The target is the addiction module toxin RelE from Bacteroidota.

Target sequence: MSYNVFVVPQFKKELKKLAKKYPSIKDDFTAFIKTIELNPKQGISLGNNCYKVRIAIQSKGKGKRGGARIITHFLVDKATVFLLSIYDKSSKNNLSKQELIELLKDIPD

Starting nanobody, numbered sequentially: QVQLVESGGALVQPGGSLRLSCAASGFTFSEGQFRWYRQAPGKEREWVAGMLLQVDVPSYEDSVKGRFTISRDDARNTVYLQMNSLKPEDTAVYYCNVAYYGEYWGQGTQVTVSS

This is the structural model for those sequences.
């Protein structure tokens, strides 16, 4: 069984920005999509059914620890994983609780 | 209601090409996560290719990579699967699938690769 993936507007904007910086990012994201569809709760729990997932950026060459972070929200009754934010570890270290609350406002009704 | 209608299935010779179409209606097309599955006789349905339209990101199962291409035509609300270098093992019923606040399936279209 695979779960549905939905991308919110902020994630789309951030992915485009990373794609300009890292040539491999769409391939890296494709690999992530295959894993999250099967395991929607992967990563570190942030509360509120949100998770932080580490992914490698192949063109960056630093493995998962030096790659990007994806913030997810799993809505079980819709069998859907919402992709809320993606960011390069080098440009942001941690996501605050207030930032997480703001991201959750982007989930469609 | 979300609807998916596949077309383009046919009998072709090995090495041939086909383009399958999946016409979609009843939802915001560009927000769909589209997938192609196939099911050969006596086998389980298997994922072939997918495209998350919101970010224009395609993906492929290893055995079809380089031979199959998934694409979109937003003016026609249609997703395509271009299948090149077809082999007998590609023979199957091909199904379109979309994730959009739930999961929806088309009826399938038969592809047969035989000499």
């Amino acid at each position: 069984m695979s779960y549905n993936v939905f991308v919110v507007p902020q994630f789309k904007k951030e992915l485009k920005k990373l794609a300009k910086k890292y040539p491999s990012i769409k391939d890296d994201f494709t690999a992530f999509i295959k894993t999250i569809e099967l395991n929607p709760k992967q990563g570190i729990s942030l509360g509120n059914n949100c998770y932080k997932v580490r992914i490698a950026i192949q063109s960056k060459g630093k493995g998962k620890r030096g790659g990007a972070r994806i913030i997810t929200h799993f809505l079980v009754d819709k069998a859907t994983v919402f992709l809320l934010s993606i960011y390069d570890k080098s440009s942001k270290n941690n996501l605050s609780k207030q930032e997480l609350i703001e991201l959750l406002k982007d989930i469609p009704d | 209601q979300v609807q998916l209608v596949e077309s383009g299935g046919a009998l072709v010779q090995p090495g041939g090409s086909l383009r399958l179409s999946c016409a979609a209606s009843g939802f915001t097309f560009s927000e769909g996560q589209f997938r192609w599955y196939r099911q050969a006789p006596g086998k389980e349905r298997e994922w072939v290719a997918g495209m998350l339209l919101q970010v224009d990101v395609p993906s492929y199962e290893d055995s079809v990579k380089g031979r199959f291409t998934i694409s979109r035509d937003d003016a026609r609300n249609t997703v395509y699967l271009q299948m090149n270098s077809l082999k007998p093992e590609d023979t199957a019923v091909y199904y379109c699938n979309v994730a959009y606040y739930g999961e929806y399936w088309g009826q399938g279209t038969q592809v047969t690769v035989s000499s």

All structures and binding outcomes here are predictions, with no experimental measurements behind them.

## Design 1

S59T + A99G + G102N was predicted to stabilize the complex, and replaced the starting nanobody as the incumbent. In CDR2, threonine's extra methyl group came with a longer reach: T59 kept serine's contact with target T30 and added target K34, which the binder's framework W47 stopped touching. In CDR3, G99 gave up most of alanine's contact with target N4, while N102 preserved a backbone hydrogen bond to that residue. Binder Y101 also gained target F82. The three changes came together, so they share the credit.

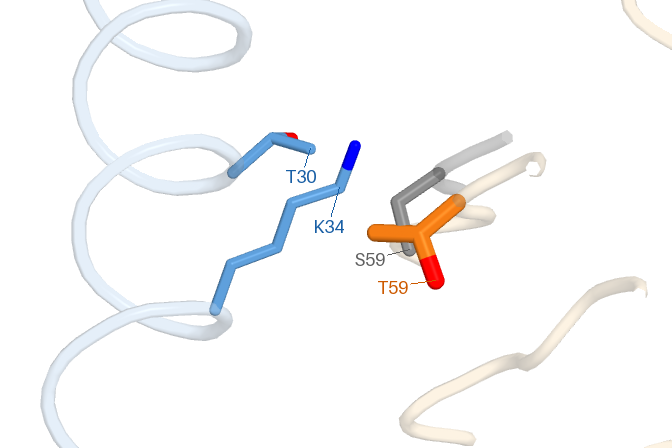
S59T beside target T30 and K34, with the old side chain in gray, the new one in orange and target residues in blue. Each close-up shows one of several predicted models, with close polar atoms joined by dashes; a bond that most other predictions lack is treated as absent in the text.

## Design 2

Against the incumbent, T59L + Y101N showed far inferior predicted binding. L59 traded target T30 and K34 for I33. In CDR3, the tyrosine at 101 had rested against target K78 and F82, whereas asparagine offered only a hydrogen bond to K78. An exposed polar bond may be poor payment for lost hydrophobic contact. New contacts from binder Y100 to target F6 and P108 did not rescue the design.

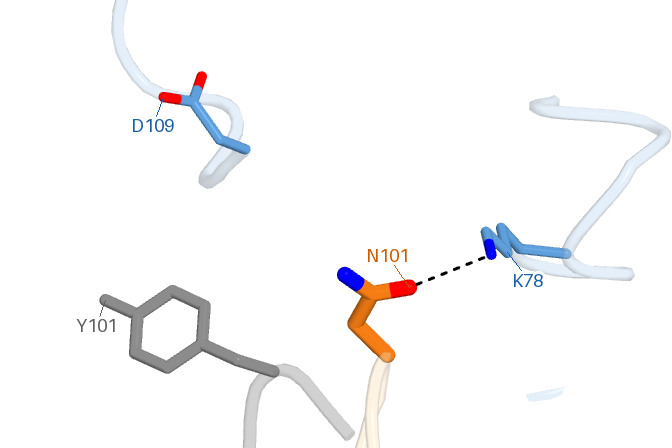
Y101N near target K78 and D109, with the old binder laid onto the new pose.

## Design 3

The bottom line on L52M + N102E was much poorer predicted binding. In the incumbent, CDR2's L52 sat against the hydrophobic target residues V5, V7 and F29, and N102 bonded through its backbone to target N4. The variant could not be placed reliably on the target. Flexible methionine may fit that patch less well than branched leucine, but the new charge at 102 could equally be responsible.

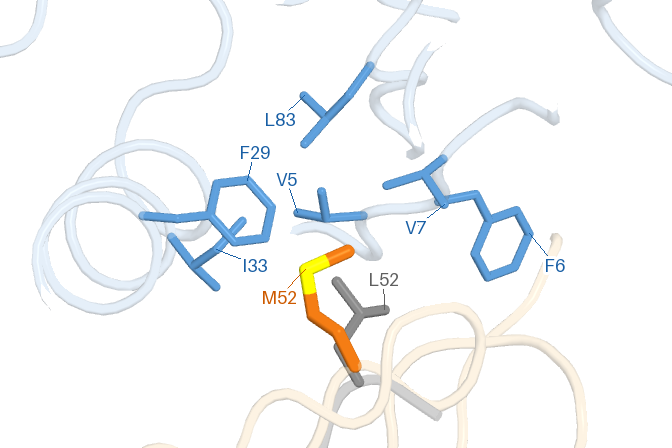
L52M among target V5, F6, V7, F29, I33 and L83.

## Design 4

With R35E + G99L, binding was expected to be far poorer. No dependable model of the complex emerged. In CDR1, R35 had hydrogen-bonded to target N4, and glutamate reversed its charge in the neighborhood of target E37, possibly causing repulsion. Leucine at 99 added bulk where glycine had only grazed target N4, so crowding is another candidate.

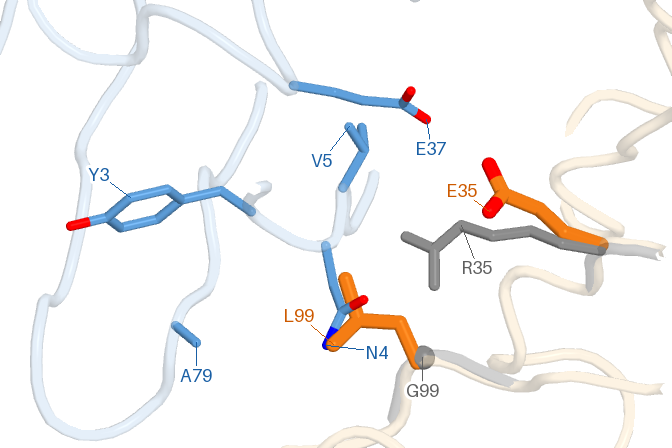
R35E + G99L laid onto the earlier design's pose, near target Y3, N4, V5, E37 and A79.

## Design 5

On the modelled evidence, R35Y + P58V was a large loss for binding. Y35 lay against target K34 instead of bonding to N4, and CDR2 position 58 exchanged a faint contact with target T30 for one with K26. The whole binder shifted: its E31 left target F6, and its Q33 lost both packing and a hydrogen bond at target V5. Changes can thus disturb contacts made by residues that were left alone.

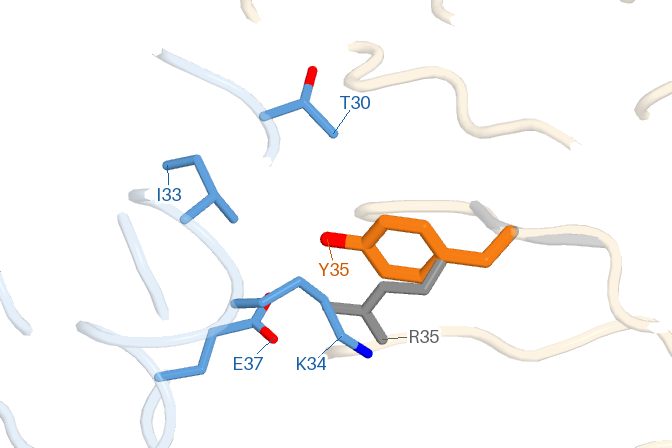
R35Y near target T30, I33, K34 and E37, with the old binder laid onto the new pose.

## Design 6

R35N + V55Y was predicted to destabilize the complex severely, and its binding geometry was uncertain. In CDR2, V55 had nestled among target V7, L15 and F29, with a backbone hydrogen bond to target K26. Tyrosine may be too large for that space, and asparagine at 35 may be too short to reach target N4 as arginine had.

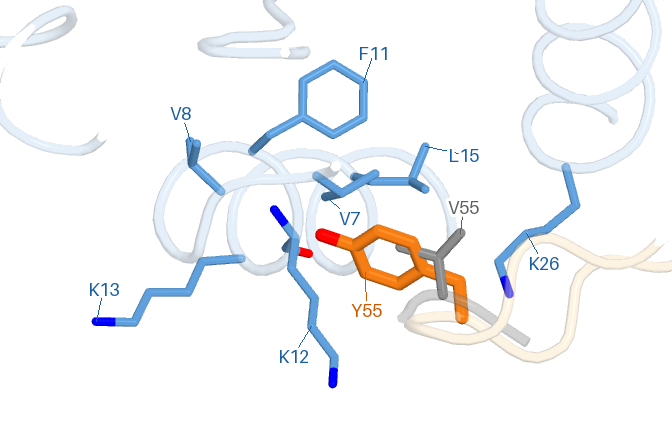
V55Y laid onto the earlier design's pose, among target residues including V7, F11, K12, L15 and K26.

## Design 7

Set against the incumbent, G99N + Y101W was computed to be inferior in binding. N99 made fuller contact with target N4 than glycine had, and W101 kept target K78 and F82 while adding P108. However, binder R35 lost its hydrogen bond to target N4, perhaps because N99 competed for the space. More contact at the changed positions did not make a better design.

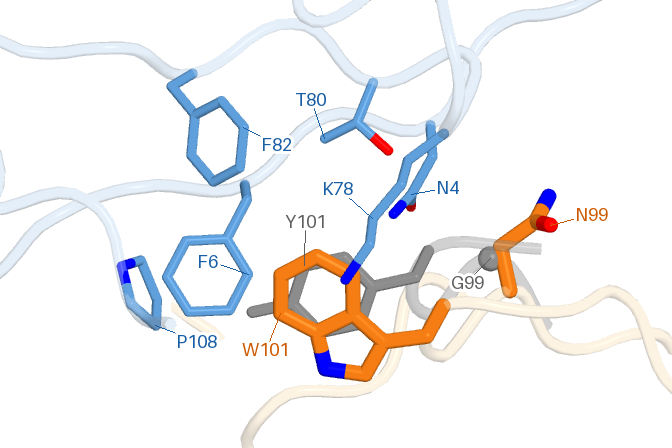
G99N + Y101W with target N4, F6, K78, T80, F82 and P108.

## Design 8

For T59H + N102T, the prediction came down to poorer binding. H59 kept target K34 but lost T30. T102 only brushed target N4 and K78, without the earlier backbone hydrogen bond to N4. Glycine and asparagine had both supported that bond, and both readily adopt backbone shapes that beta-branched threonine disfavors, which may explain its loss.

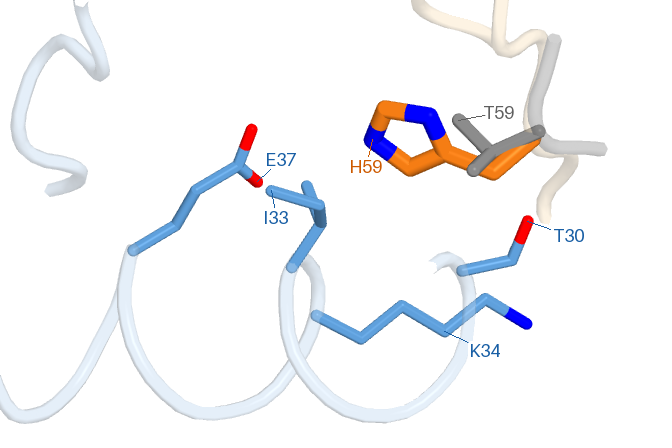
T59H beside target T30, I33, K34 and E37.

## Design 9

Making Q54H + G99D was likely to leave binding far poorer, and gave no trustworthy pose. CDR2's Q54 had lain along target F6 and V7, hydrogen-bonding to the backbone of V7 and, through its own backbone, to target K12. A histidine ring may not reproduce the geometry of glutamine's amide. Aspartate also put a charge at 99, where there may be little room for one.

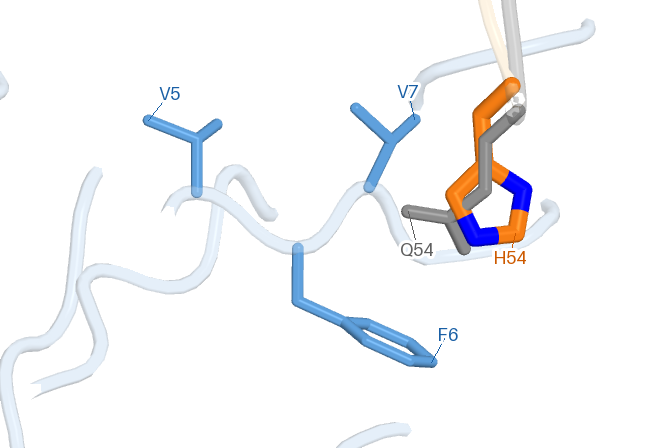
Q54H laid onto the earlier design's pose, beside target V5, F6 and V7.

## Design 10

Q54T + Y101W read as a heavy loss for predicted binding. T54 retained the hydrogen bonds to target V7 and K12 but no longer touched F6. W101 spread beyond target K78 and F82 to P108 and D109. Meanwhile binder Q33, L52 and T59 lost their packing against target V5, V7 and K34, respectively. The interface may have loosened overall, though neither change can be blamed alone.

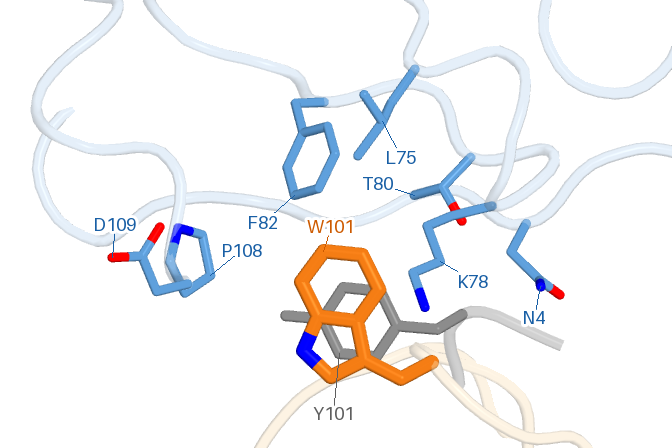
Y101W among target residues including K78, F82, P108 and D109.

## Design 11

E31Y + Y101N greatly destabilized the modelled complex. In CDR1, Y31 touched target F6, just as glutamate had. N101 lost target F82 and scarcely reached K78, and binder Q33 stopped packing against target V5. Y101N had now fared badly alongside two different changes, suggesting that this position needs a nonpolar surface to cover target F82.

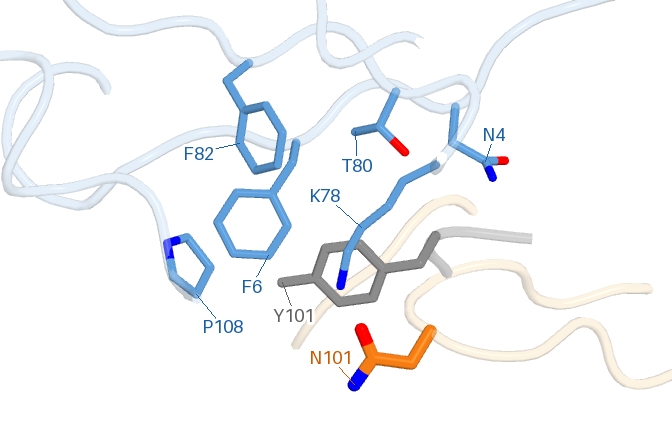
Y101N with target N4, F6, K78, T80, F82 and P108.

## Design 12

Compared with the incumbent, Q33S + E103D was far inferior in predicted binding, with no convincing placement on the target. CDR1's Q33 had touched target V5 and hydrogen-bonded to both its backbone and target E37. Serine is probably too short to bridge them. Since CDR3's E103 had only skimmed target S2 and N4, Q33S is the likelier cause, although it was not tested alone.

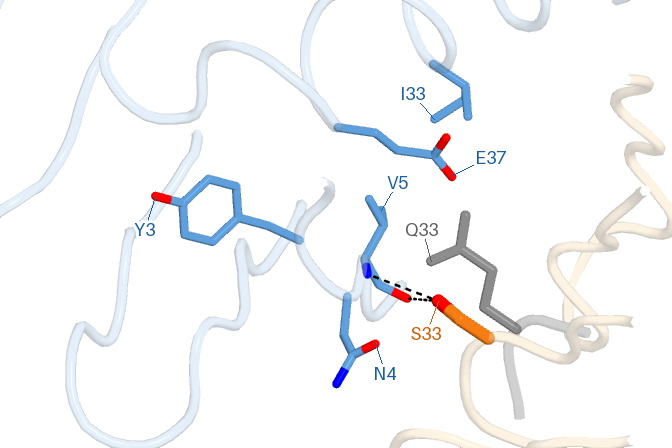
Q33S near target Y3, N4, V5, I33 and E37.

## Design 13

The computed verdict on T59N + Y100I + Y101R was much poorer binding. The variant's contacts could not be read with confidence. Binder T59 had touched target T30 and K34, Y100 had lain at the fringe of target N4, and Y101 had covered target K78 and F82. Arginine would bring a positive charge close to that lysine, one plausible problem among the three changes.

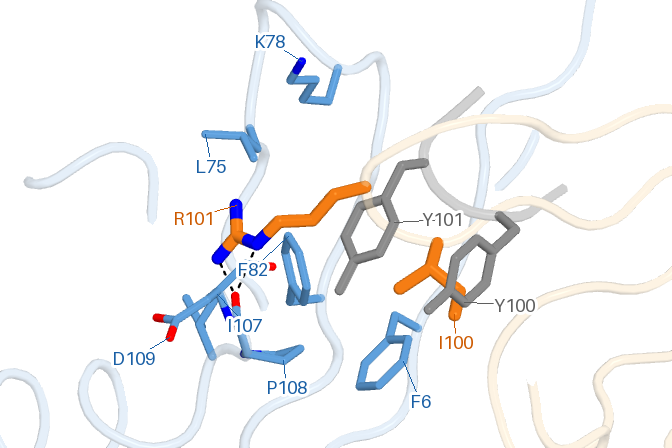
Y100I + Y101R among target residues including F6, K78, F82, P108 and D109.

## Design 14

With V57M + E103S, binding was expected to be better, and this design became the incumbent. In CDR2, V57 had touched target F29 and T30; the longer methionine kept F29 and reached target L15 and K26. S103 turned glutamate's marginal contact with target N4 into a hydrogen bond.

Elsewhere, binder R35 gained a salt bridge with target E37, and the backbone of binder Y101 bonded to target N4 and T80. Binder T59 let go of target K34, as did Y101 of target K78. Fuller hydrophobic packing and a better-seated CDR3 may both have contributed.

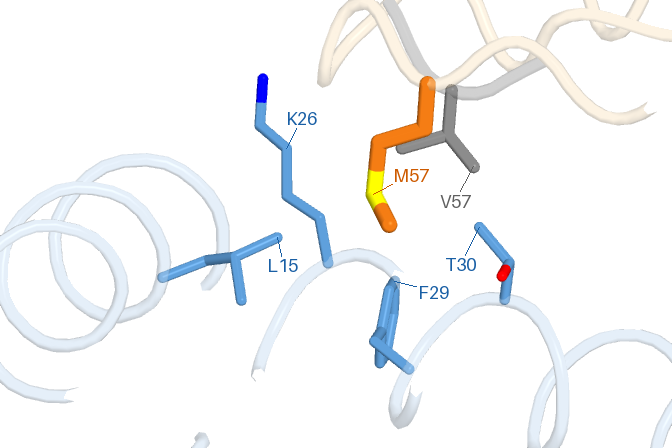
V57M with target L15, K26, F29 and T30.

## Design 15

As modelled, Q33L + T59S was a large loss for binding relative to the new incumbent. Its pose remained unresolved. Leucine is close to glutamine in size, but its side chain cannot form the hydrogen bonds to target E37 and the V5 backbone. T59S merely restored the starting serine, which had touched target T30 as threonine did, so suspicion falls mainly on position 33.

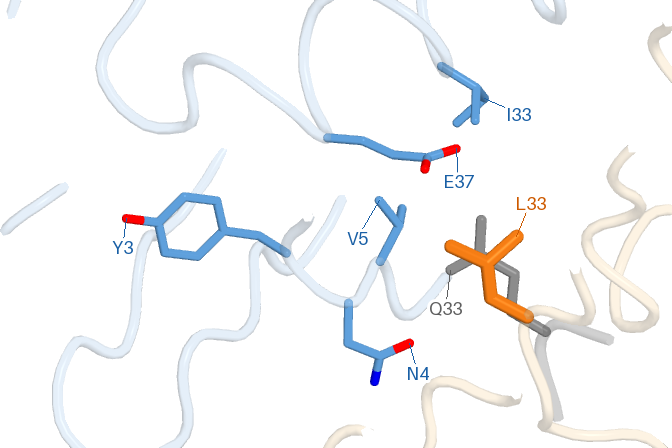
Q33L near target Y3, N4, V5, I33 and E37.

## Design 16

R35A + L52Y was computed to destabilize the complex sharply, leaving no reliable arrangement of the two proteins. Alanine removed the group with which R35 had bonded to target N4 and paired with target E37. Tyrosine put a large ring where L52 had fitted against target V5 and V7. Lost polar bonds, crowding or both could account for the result.

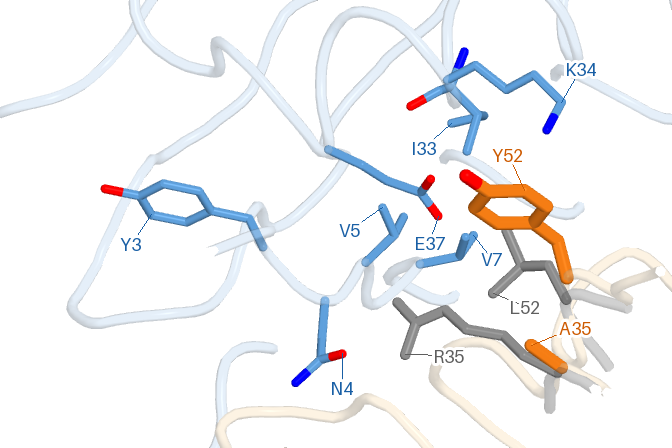
R35A + L52Y laid onto the earlier design's pose, near target residues including N4, V5, V7, I33 and E37.

## Design 17

Next to the incumbent, R35K + D56Y + N102H had far inferior predicted binding. Lysine kept the positive charge but bonded to target S2 instead of N4 and E37. In CDR2, D56 had hardly met target K26, and Y56 found no lasting partner. H102 lost the backbone bond to target N4 and only grazed K78. Binder Y101 and S103 lost their bonds to target N4 too, and the collapse of this network probably mattered more than the new contacts made by binder L52 and Y100.

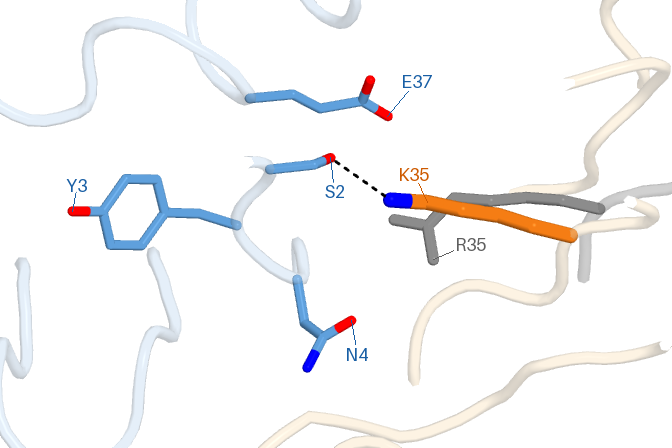
R35K beside target S2, Y3, N4 and E37.

## Design 18

The upshot of P58I + Y101L was improved predicted binding, and both changes were kept. L101 retained tyrosine's contacts with target F82 and P108 and its backbone bond to target T80, while giving up target F6 and the bond to N4. Neither proline nor isoleucine at 58 held a steady target contact, but the neighboring binder residues adjusted: M57 gained target I33, and T59 moved from target T30 to K34. Binder R35 lost its salt bridge.

Replacing proline may have let CDR2 settle differently, and leucine apparently supplied enough hydrophobic surface. These mixed contact changes do not fully explain the gain.

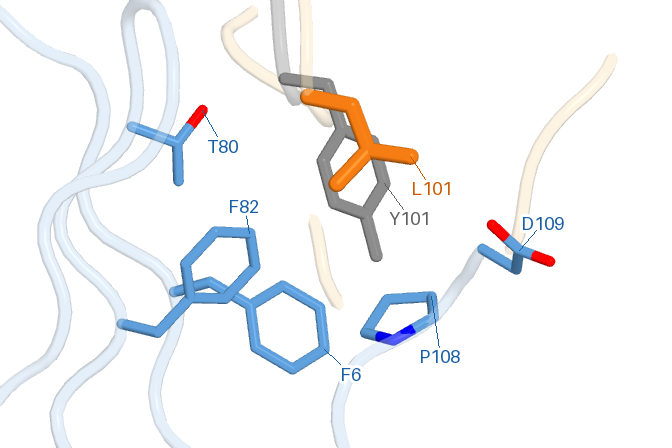
Y101L with target F6, T80, F82, P108 and D109.

## The resulting nanobody

Design 18 was the best overall and was predicted to bind far better than the start. It carried V57M + P58I + S59T + A99G + Y101L + G102N + E103S, and its interface was modelled with confidence.

Final sequence: QVQLVESGGALVQPGGSLRLSCAASGFTFSEGQFRWYRQAPGKEREWVAGMLLQVDMITYEDSVKGRFTISRDDARNTVYLQMNSLKPEDTAVYYCNVGYLNSYWGQGTQVTVSS

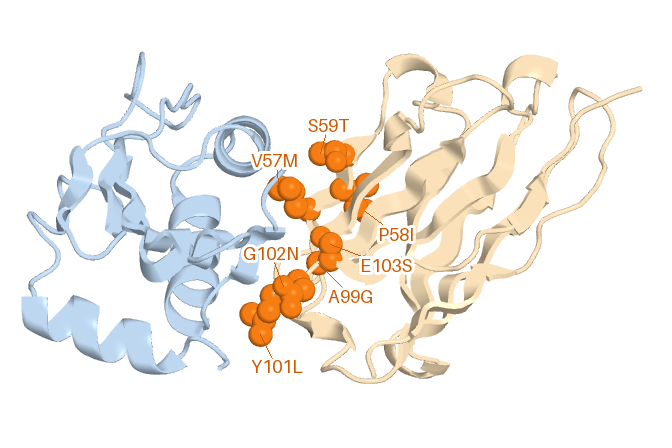
The final complex, with the target in pale blue, the binder in pale orange and side chains that differ from the start as orange spheres.

## What this RelE wants from a binder

The predictions favor hydrogen bonds along the target strand from N4 to V7. Glutamines at binder positions 33 and 54 engaged the strand's backbone, while binder R35, S103 and the backbone of N102 converged on target N4. Every design that replaced Q33, R35 or Q54 fared far worse, even with lysine at 35.

They also favor aliphatic side chains over the target's hydrophobic surfaces. Binder L52, V55 and M57 together covered target V5, V7, L15, F29 and I33, and binder L101 covered target F82 and P108. The best designs had threonine at 59, beside the target helix, and glycine at 99.

The predictions argue against aromatic bulk at binder positions 52 and 55, larger side chains at 59 and 99, and asparagine or arginine at 101, where tryptophan's extra contacts also brought no improvement. Because every change was made alongside others, these preferences remain inferences. Taken together, they favor adjusting the hydrophobic fit while keeping the binder hydrogen-bonded to the target strand.